# Redesigning a nanobody against a bacterial DRTGG domain-containing protein

The target, a bacterial DRTGG domain-containing protein or one domain of it: MSLTLAEIKVILNANVLTSKFDANTVIGMAYSADLMSDVLSFSQTDSLLITGLVDKTVVRTAHVANIKAIVFARGKVPNKDTVALADEKNIPLMITNFSKYESCGRLYEKGLRNSYDAK

The starting nanobody: DVQLVESGGGLVQPGGSLRLSCAASGRIDDIYIIGWFRQAPGKEREFIGAILRDVDFTYYAVSEKGRFTISRDNSKNTLYLQMNSLRPEDTAVYYCAASDNIYDASDSEWYDYWGQGTLVTVSS

Co-folded model of the target and the binder:
């Protein structure tokens, strides 16, 4: 199953932090990670990352790994330098008031799976 | 520099409402995030909520479940905290805080600019 960024924004009641945001971008899978090694190790093309990592290194890794978008869970606010880098690399950033667990659960219920689970 | 001045504190009865204001002046374009903290006597500073400058998104502490609302008036560079259904446990000095850079909205160590605080007393 896939979702657009517009649909994900609604599902997560999220706000967009970046000035660049293509609402029609299709996301085929999602995963969450709070360790930089896991961000890289579990990254997949056309994926959405749900994370508490707010350092601009997560944006650099997402760029190299061809991750389409990043959602920051409740309590985690990327600084303005991270947002600026994401705009430069054309990676939309969103924030939500849902926890990481709740965010994952809501997307999973709507059919957005991790490829490892979907087989 | 950024200056923050809180106002609107006072004595209110349990169940009452109070609206606090935080006026920002100076280099206000340097503000990325602005929000509210409180500190009850003998307690550590507690995060209430914050708003980002460039998006209409308000982040609230997990413990705040709908009694408090943060808003702002950009024409006056003023942040508001509407407090409803007040309880004696809400008695504290309320602080406005801001930063041009943040990592964790709930962590007071990331806020560079602080007001002097306004006292709210909730008492029968």
């Amino acid at each position: 199953m896939s979702l657009t960024l517009a649909e994900i924004k609604v599902i997560l009641n999220a706000n967009v932090l970046t000035s660049k945001f293509d609402a029609n971008t299709v996301i085929g899978m999602a995963y969450s990670a709070d360790l930089m090694s896991d961000v890289l190790s579990f990254s997949q093309t056309d994926s959405l990352l749900i994370t508490g990592l707010v350092d601009k290194t997560v944006v650099r890794t997402a760029h190299v790994a061809n991750i389409k978008a990043i959602v920051f869970a409740r309590g985690k606010v990327p600084n303005k330098d991270t947002v600026a880098l994401a705009d430069e690399k054309n990676i939309p950033l969103m924030i939500t008031n849902f926890s990481k667990y709740e965010s994952c659960g809501r997307l999973y219920e709507k059919g957005l799976r991790n490829s490892y689970d979907a087989k | 520099d950024v200056q923050l001045v809180e106002s609107g504190g006072g004595l209110v009865q349990p169940g009452g409402s109070l609206r606090l204001s935080c006026a920002a002046s100076g280099r206000i374009d340097d503000i990325y995030i602005i929000g509210w903290f409180r500190q009850a006597p003998g307690k550590e500073r507690e995060f209430i909520g914050a708003i980002l400058r460039d998006v209409d998104f308000t982040y609230y502490a997990v413990s705040e479940k709908g009694r408090f609302t943060i808003s702002r008036d950009n024409s006056k560079n003023t942040l508001y905290l509407q407090m409803n259904s007040l309880r004696p446990e809400d008695t504290a000095v309320y602080y406005c805080a801001a930063s041009d850079n943040i990592y964790d909205a709930s962590d007071s160590e990331w806020y560079d600019y602080w007001g002097q605080g306004t006292l709210v007393t909730v008492s029968s």

Residues are numbered sequentially along each chain, without an antibody numbering scheme. Every structure and binding outcome here comes from prediction, and none from measurement.

The site consists mostly of target loops, especially the stretch from R74 to N79, which leads into a helix at K80 and D81. A neighboring patch combines loop residues N15, L17 and N97 with strand residues I95 and T96.

The nanobody starts with all three binding loops engaged. In CDR1, Y32 lies along target V77 to K80. In CDR2, V55 rests on target L17, F57 covers N15 and I95 to N97, and Y59 meets R74 and G75. In CDR3, N101 hydrogen-bonds to target N79, Y103 leans on V54, and D104 forms a salt bridge with K76. All replacements are in the nanobody.

## Design 1: D56G

With D56G in CDR2, computed binding goes up sharply, and the replacement is kept. Aspartate and glycine both only graze target N15, so the contact changes lie elsewhere. The backbones of binder D30 and V55 gain hydrogen bonds to target K80 and N15, respectively, and N101 switches its bond from N79 to the K80 backbone. Binder V62 and I102 lose some packing. Glycine can adopt backbone angles that other residues disfavor, which may let the loop settle differently.

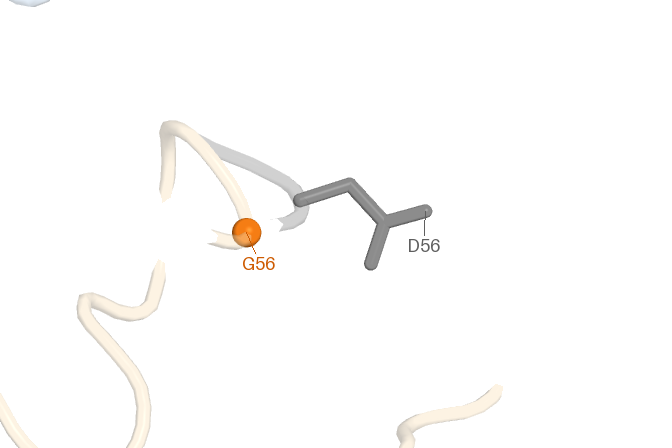
D56G, with the old side chain in gray and the new in orange; target residues, blue in other close-ups, are too distant to draw. Each close-up shows one of several predicted models, with close polar atoms joined by dashes; a bond that most other predictions lack is treated as absent in the text.

## Design 2: A105L

A105L in CDR3 scores about level with the best design so far and is not kept. Leucine packs against target V77, which alanine only brushes. However, binder V55 and Y59 exchange their hydrogen bonds to target N15 and G75 for packing contacts, so gains and losses may cancel.

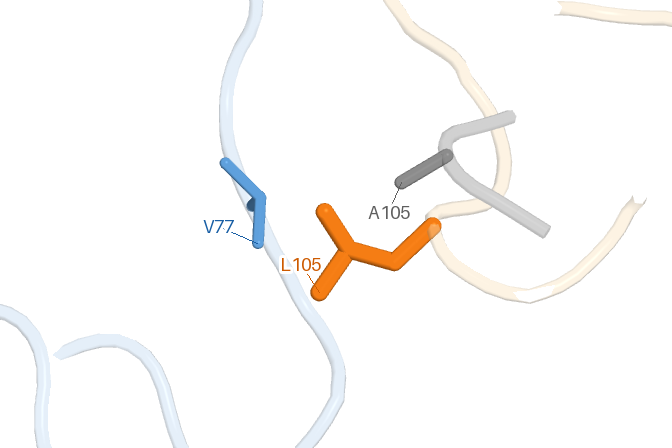
A105L beside target V77.

## Design 3: D104Y

D104Y in CDR3 is expected to reduce affinity greatly, so aspartate stays. Its carboxylate pairs with the positive charge of target K76, whereas the tyrosine variant has no reliably predicted pose. A neutral ring cannot form that salt bridge, and its bulk may add to the cost.

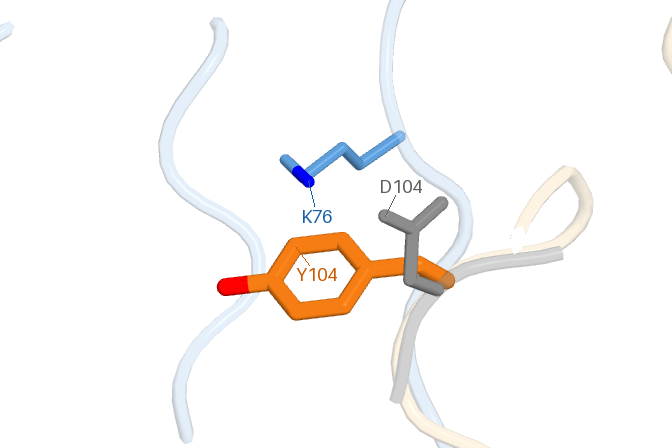
D104Y laid onto the earlier design's pose, with target K76.

## Design 4: N101E

N101E in CDR3 is computed to be strongly unfavorable and is dropped. Asparagine hydrogen-bonds to the backbone of target K80; with glutamate, the nanobody cannot be placed with confidence. Glutamate is longer, charged and lacks the amide's hydrogen-bond donor, any of which could matter.

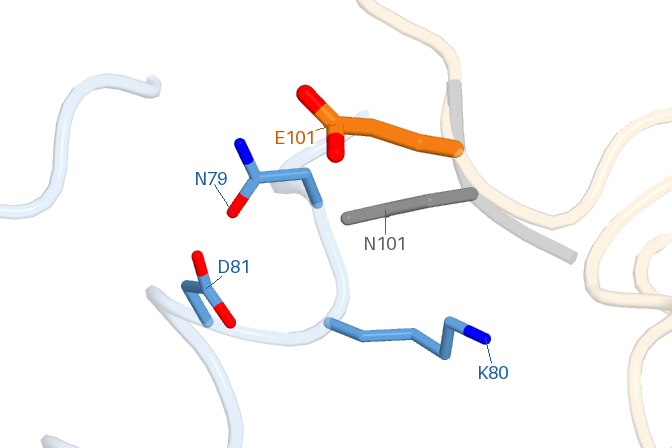
N101E with target N79, K80 and D81.

## Design 5: Y103E+W110Q

Y103E+W110Q, both in CDR3, scores above the best design so far and takes its place. Tyrosine 103 by now only skims target N79, while glutamate hydrogen-bonds to it, a natural pairing of carboxylate and amide. Position 110 has no stable target contact before or after. The new bond is a plausible cause, but the two effects cannot be separated.

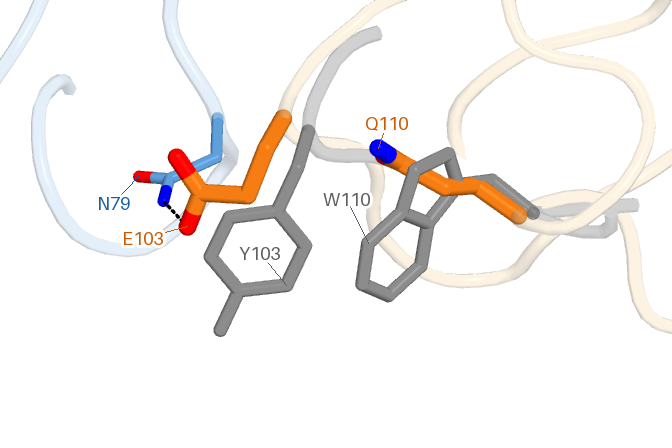
Y103E+W110Q with target N79.

## Design 6: N101E

When N101E is made in this updated nanobody, computed binding goes down steeply, and asparagine is retained. Here N101 rests against target K80 and hydrogen-bonds to both its backbone and D81. The variant gives no trustworthy pose, but placing a carboxylate beside acidic D81 would probably cause repulsion.

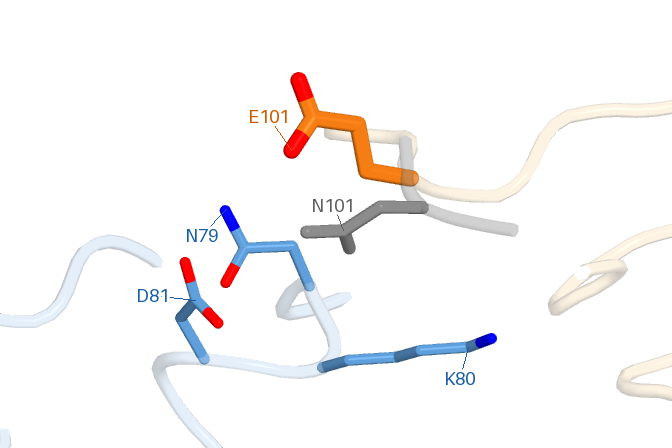
N101E near target N79, K80 and D81.

## Design 7: I33A

I33A in CDR1 is expected to enhance affinity and is carried forward. Isoleucine hardly reaches target V77, and alanine makes no lasting contact. Elsewhere, binder Y59 moves from target G75 to R74, the Y60 backbone bonds to R74, N101 packs against N79, and F57 leaves V77. Trimming this side chain may therefore act indirectly, by letting neighboring loops reseat.

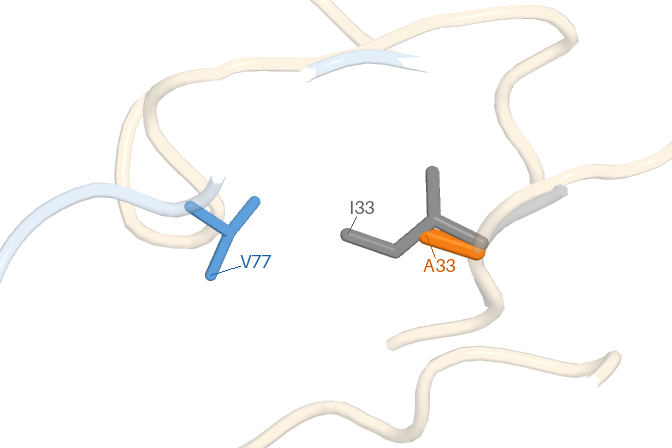
I33A with target V77.

## Design 8: S99A+I102T+S108R

The CDR3 combination S99A+I102T+S108R is computed to be favorable, and all three replacements are kept. Positions 99 and 108 have no persistent target contact in either form. Threonine 102, like isoleucine, only skirts target V77, P78 and N79, while binder E103 loses its hydrogen bond to N79. These contacts do not explain the gain.

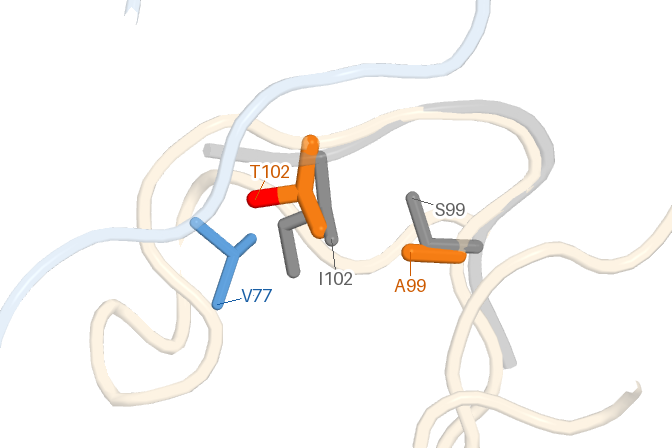
I102T and S99A with target V77.

## Design 9: A33V+G56D+E103Y

A33V+G56D+E103Y scores far below the best design so far and is discarded. Neither V33 nor D56 holds a steady target contact. Tyrosine 103 still meets target V54 but lacks glutamate's packing on N79 and its backbone-to-backbone hydrogen bond with V77. Binder N101 also loses its bond to D81, although Y32 gains contact with V77. Undoing earlier replacements at 56 and 103 probably contributes, in unknown proportions.

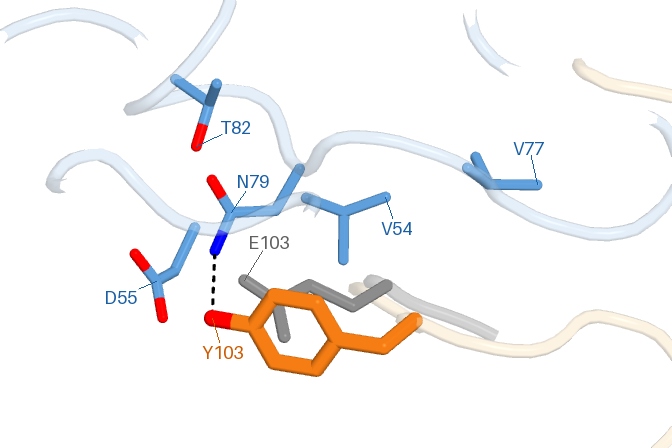
E103Y among target V54, D55, V77, N79 and T82.

## Design 10: E103R

Computed binding goes down with E103R, so glutamate remains. Arginine preserves the backbone bond with target V77 and the packing on N79, but loses contact with V54. A positive charge might seem attractive near target D55, yet the result suggests that fit matters more here than simple charge matching.

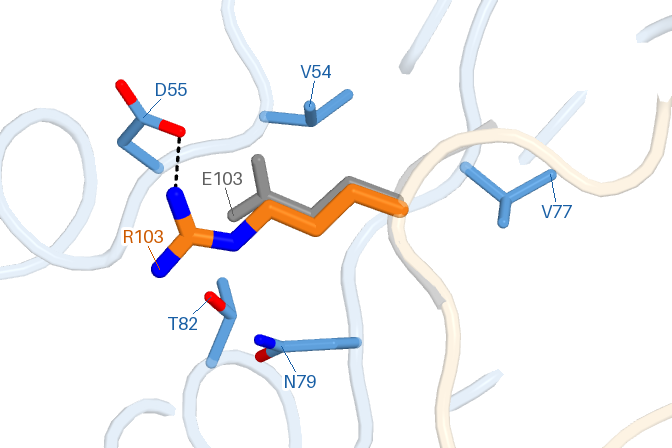
E103R among target V54, D55, V77, N79 and T82.

## Design 11: D30Y

D30Y in CDR1 leaves computed binding essentially unchanged and is not adopted. Both residues hydrogen-bond to target K80 through their own backbone. A contact that does not use the side chain plausibly explains why such different residues are tolerated.

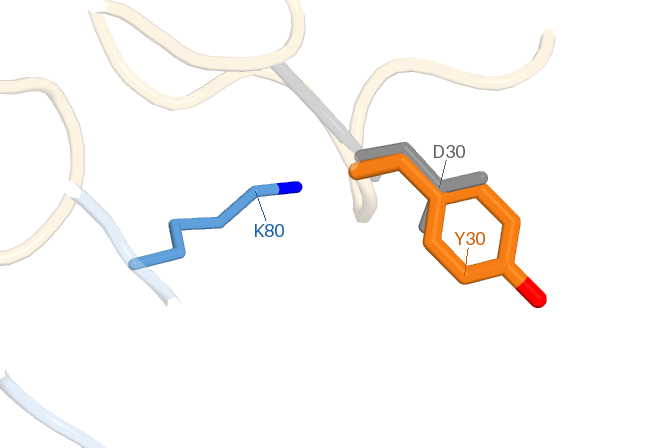
D30Y beside target K80.

## Design 12: V55L+E103Q

V55L+E103Q is expected to reduce affinity substantially, and neither replacement is kept. Leucine 55 still touches target L17 but loses the backbone bond to N15. Glutamine 103 stays against target N79 while giving up V54 and the backbone bond with V77. Binder Y32 also stops packing on P78. Even conservative replacements can apparently disturb backbone pairing, though either could be responsible here.

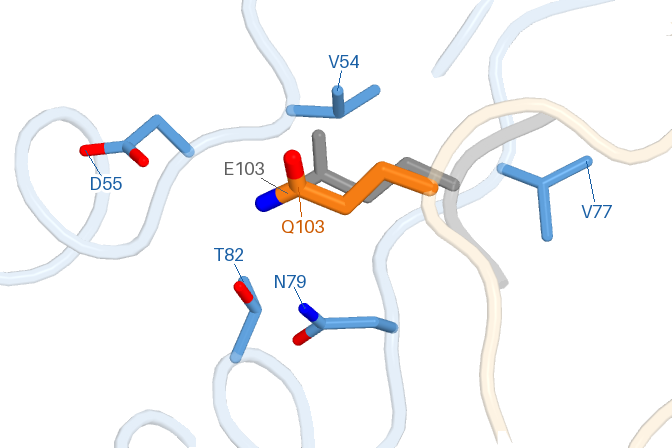
E103Q with target V54, D55, V77, N79 and T82.

## Design 13: A105L

In the current nanobody, A105L makes computed binding go up, and it is kept. Alanine has no stable target contact, whereas leucine reaches V77, a suitable hydrophobic partner. Unlike in design 2, no hydrogen bonds are lost in exchange. That may explain the difference, and it illustrates how a replacement's value depends on the surrounding sequence.

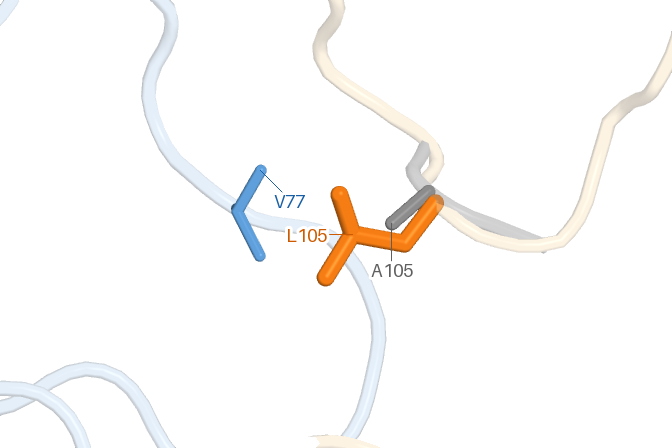
A105L next to target V77.

## Design 14: N101E

With L105 in place, N101E scores far below the best design so far and is set aside. Asparagine's packing on target N79 and K80 disappears, as do its hydrogen bonds to the K80 backbone and D81. Glutamate instead puts its negative charge close to D81, and new contacts from binder Y59 and E103 do not compensate. Repulsion combined with lost bonds would fit all three N101E results.

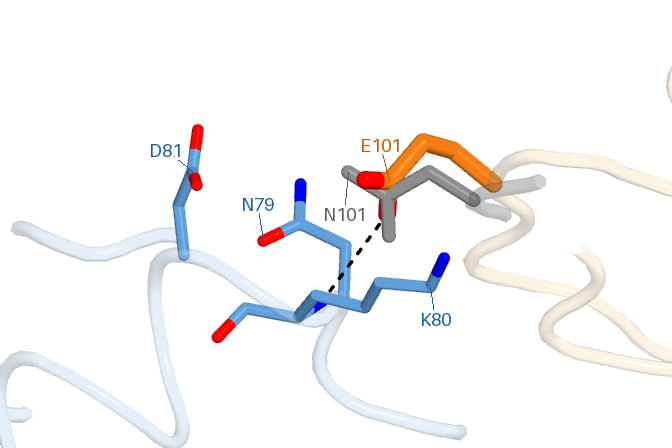
N101E alongside target N79, K80 and D81.

## Design 15: G56T+F57I+T102I

G56T+F57I+T102I is computed to be highly unfavorable and is not retained. Threonine 56 gains a hydrogen bond to target N15, but binder V55 loses its own. Isoleucine 57 no longer reaches target N97 as the broad phenyl ring does, and position 102 remains peripheral. Binder Y32 loses P78, while new contacts form with target V77 and N79. A disturbed CDR2 is a reasonable suspect, although no replacement is isolated.

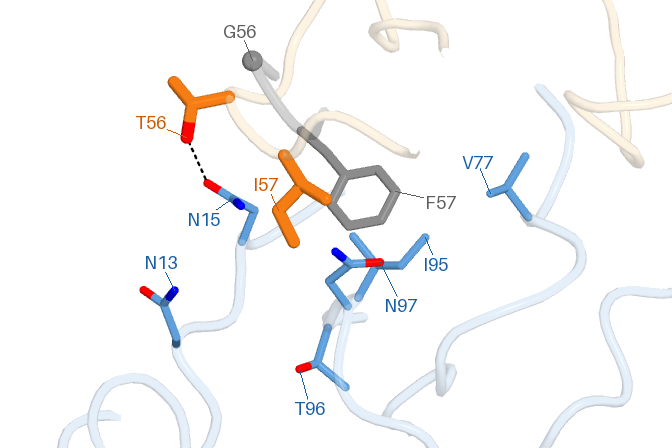
F57I and G56T with target N13, N15, V77, I95, T96 and N97.

## Design 16: T102R

T102R is expected to reduce affinity, so threonine stays. Arginine retains faint contact with target V77 and N79 and loses only a glancing touch on P78. So small a change offers no clear explanation.

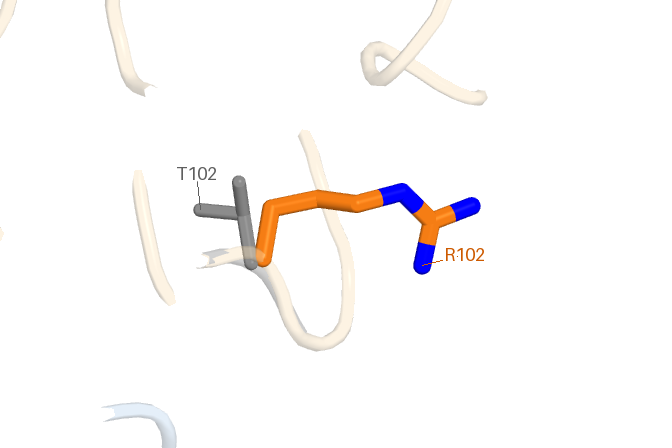
T102R, with no target residue near enough to draw.

## Design 17: G56A

Computed binding goes down sharply with G56A, and glycine is retained. Both residues merely graze target N15, and binder Y32, L52 and Y59 even gain packing, so the contacts do not account for the drop. Since adding just a methyl group is this costly, the loop probably needs glycine's backbone freedom or small size. The designs carrying aspartate or threonine here agree with that reading.

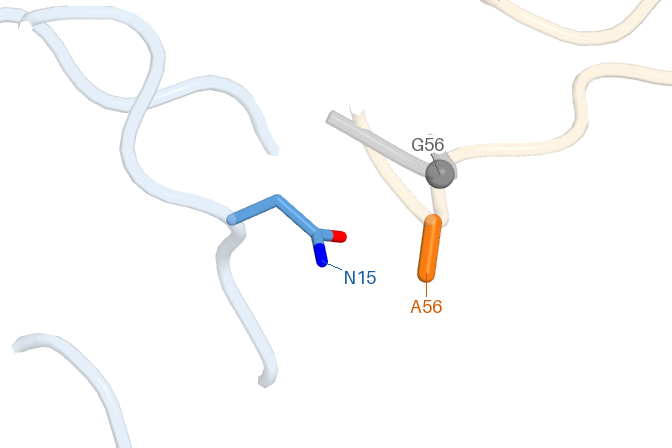
G56A beside target N15.

## Design 18: V55L+F57E+E103V

V55L+F57E+E103V scores far below the best design so far and is dropped. Its pose is too uncertain to assign contacts. The original residues engage both parts of the site: V55 and F57 at the patch around target N15, and E103 at V54, V77 and N79. Disrupting both parts may be too much, but the loss cannot be assigned to one replacement.

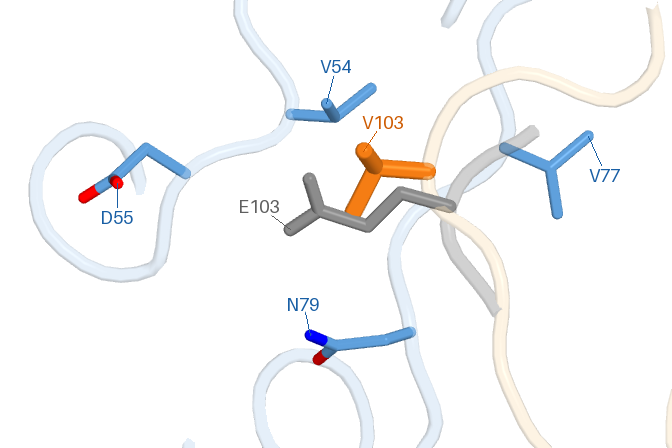
E103V with target V54, D55, V77 and N79.

## The final design

The best overall is design 13, which carries I33A+D56G+S99A+I102T+Y103E+A105L+S108R+W110Q. Its computed binding is far above that of the starting nanobody, and its interface is confidently predicted.

Its sequence: DVQLVESGGGLVQPGGSLRLSCAASGRIDDIYAIGWFRQAPGKEREFIGAILRDVGFTYYAVSEKGRFTISRDNSKNTLYLQMNSLRPEDTAVYYCAAADNTEDLSDREQYDYWGQGTLVTVSS

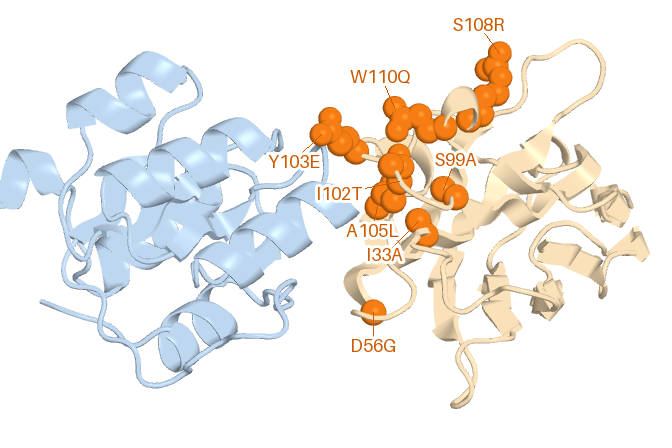
The final complex, with the target in pale blue, the binder in pale orange and side chains that differ from the start as orange spheres.

## What this target wants from a binder

Along the target stretch from K76 to D81, the predictions favor a closely matched CDR3. It offers a neutral amide at 101 for target K80 and D81, an acid at 104 for K76, and a hydrophobic leucine at 105 for V77, which helps only in the later sequence. Glutamate is the preferred residue tried at 103, where it packs on V54 and N79 and pairs backbones with V77, despite nearby D55.

In CDR2, the predictions favor glycine at 56. They also support keeping valine at 55 against target L17 and an aromatic ring at 57 over N15 and I95 to N97, though these positions change only in combinations. Binder Y32, T58, Y59, Y60 and D100 contribute contacts, but their preferences are untested. At the margins, alanine is favored over isoleucine at 33 and threonine over arginine at 102, while position 30 accepts aspartate or tyrosine.

The predictions argue against a negative charge at 101, tyrosine in place of the acid at 104, arginine at 103, and even a small side chain at 56. They appear to reward added packing when the existing hydrogen bonds and loop shape survive it.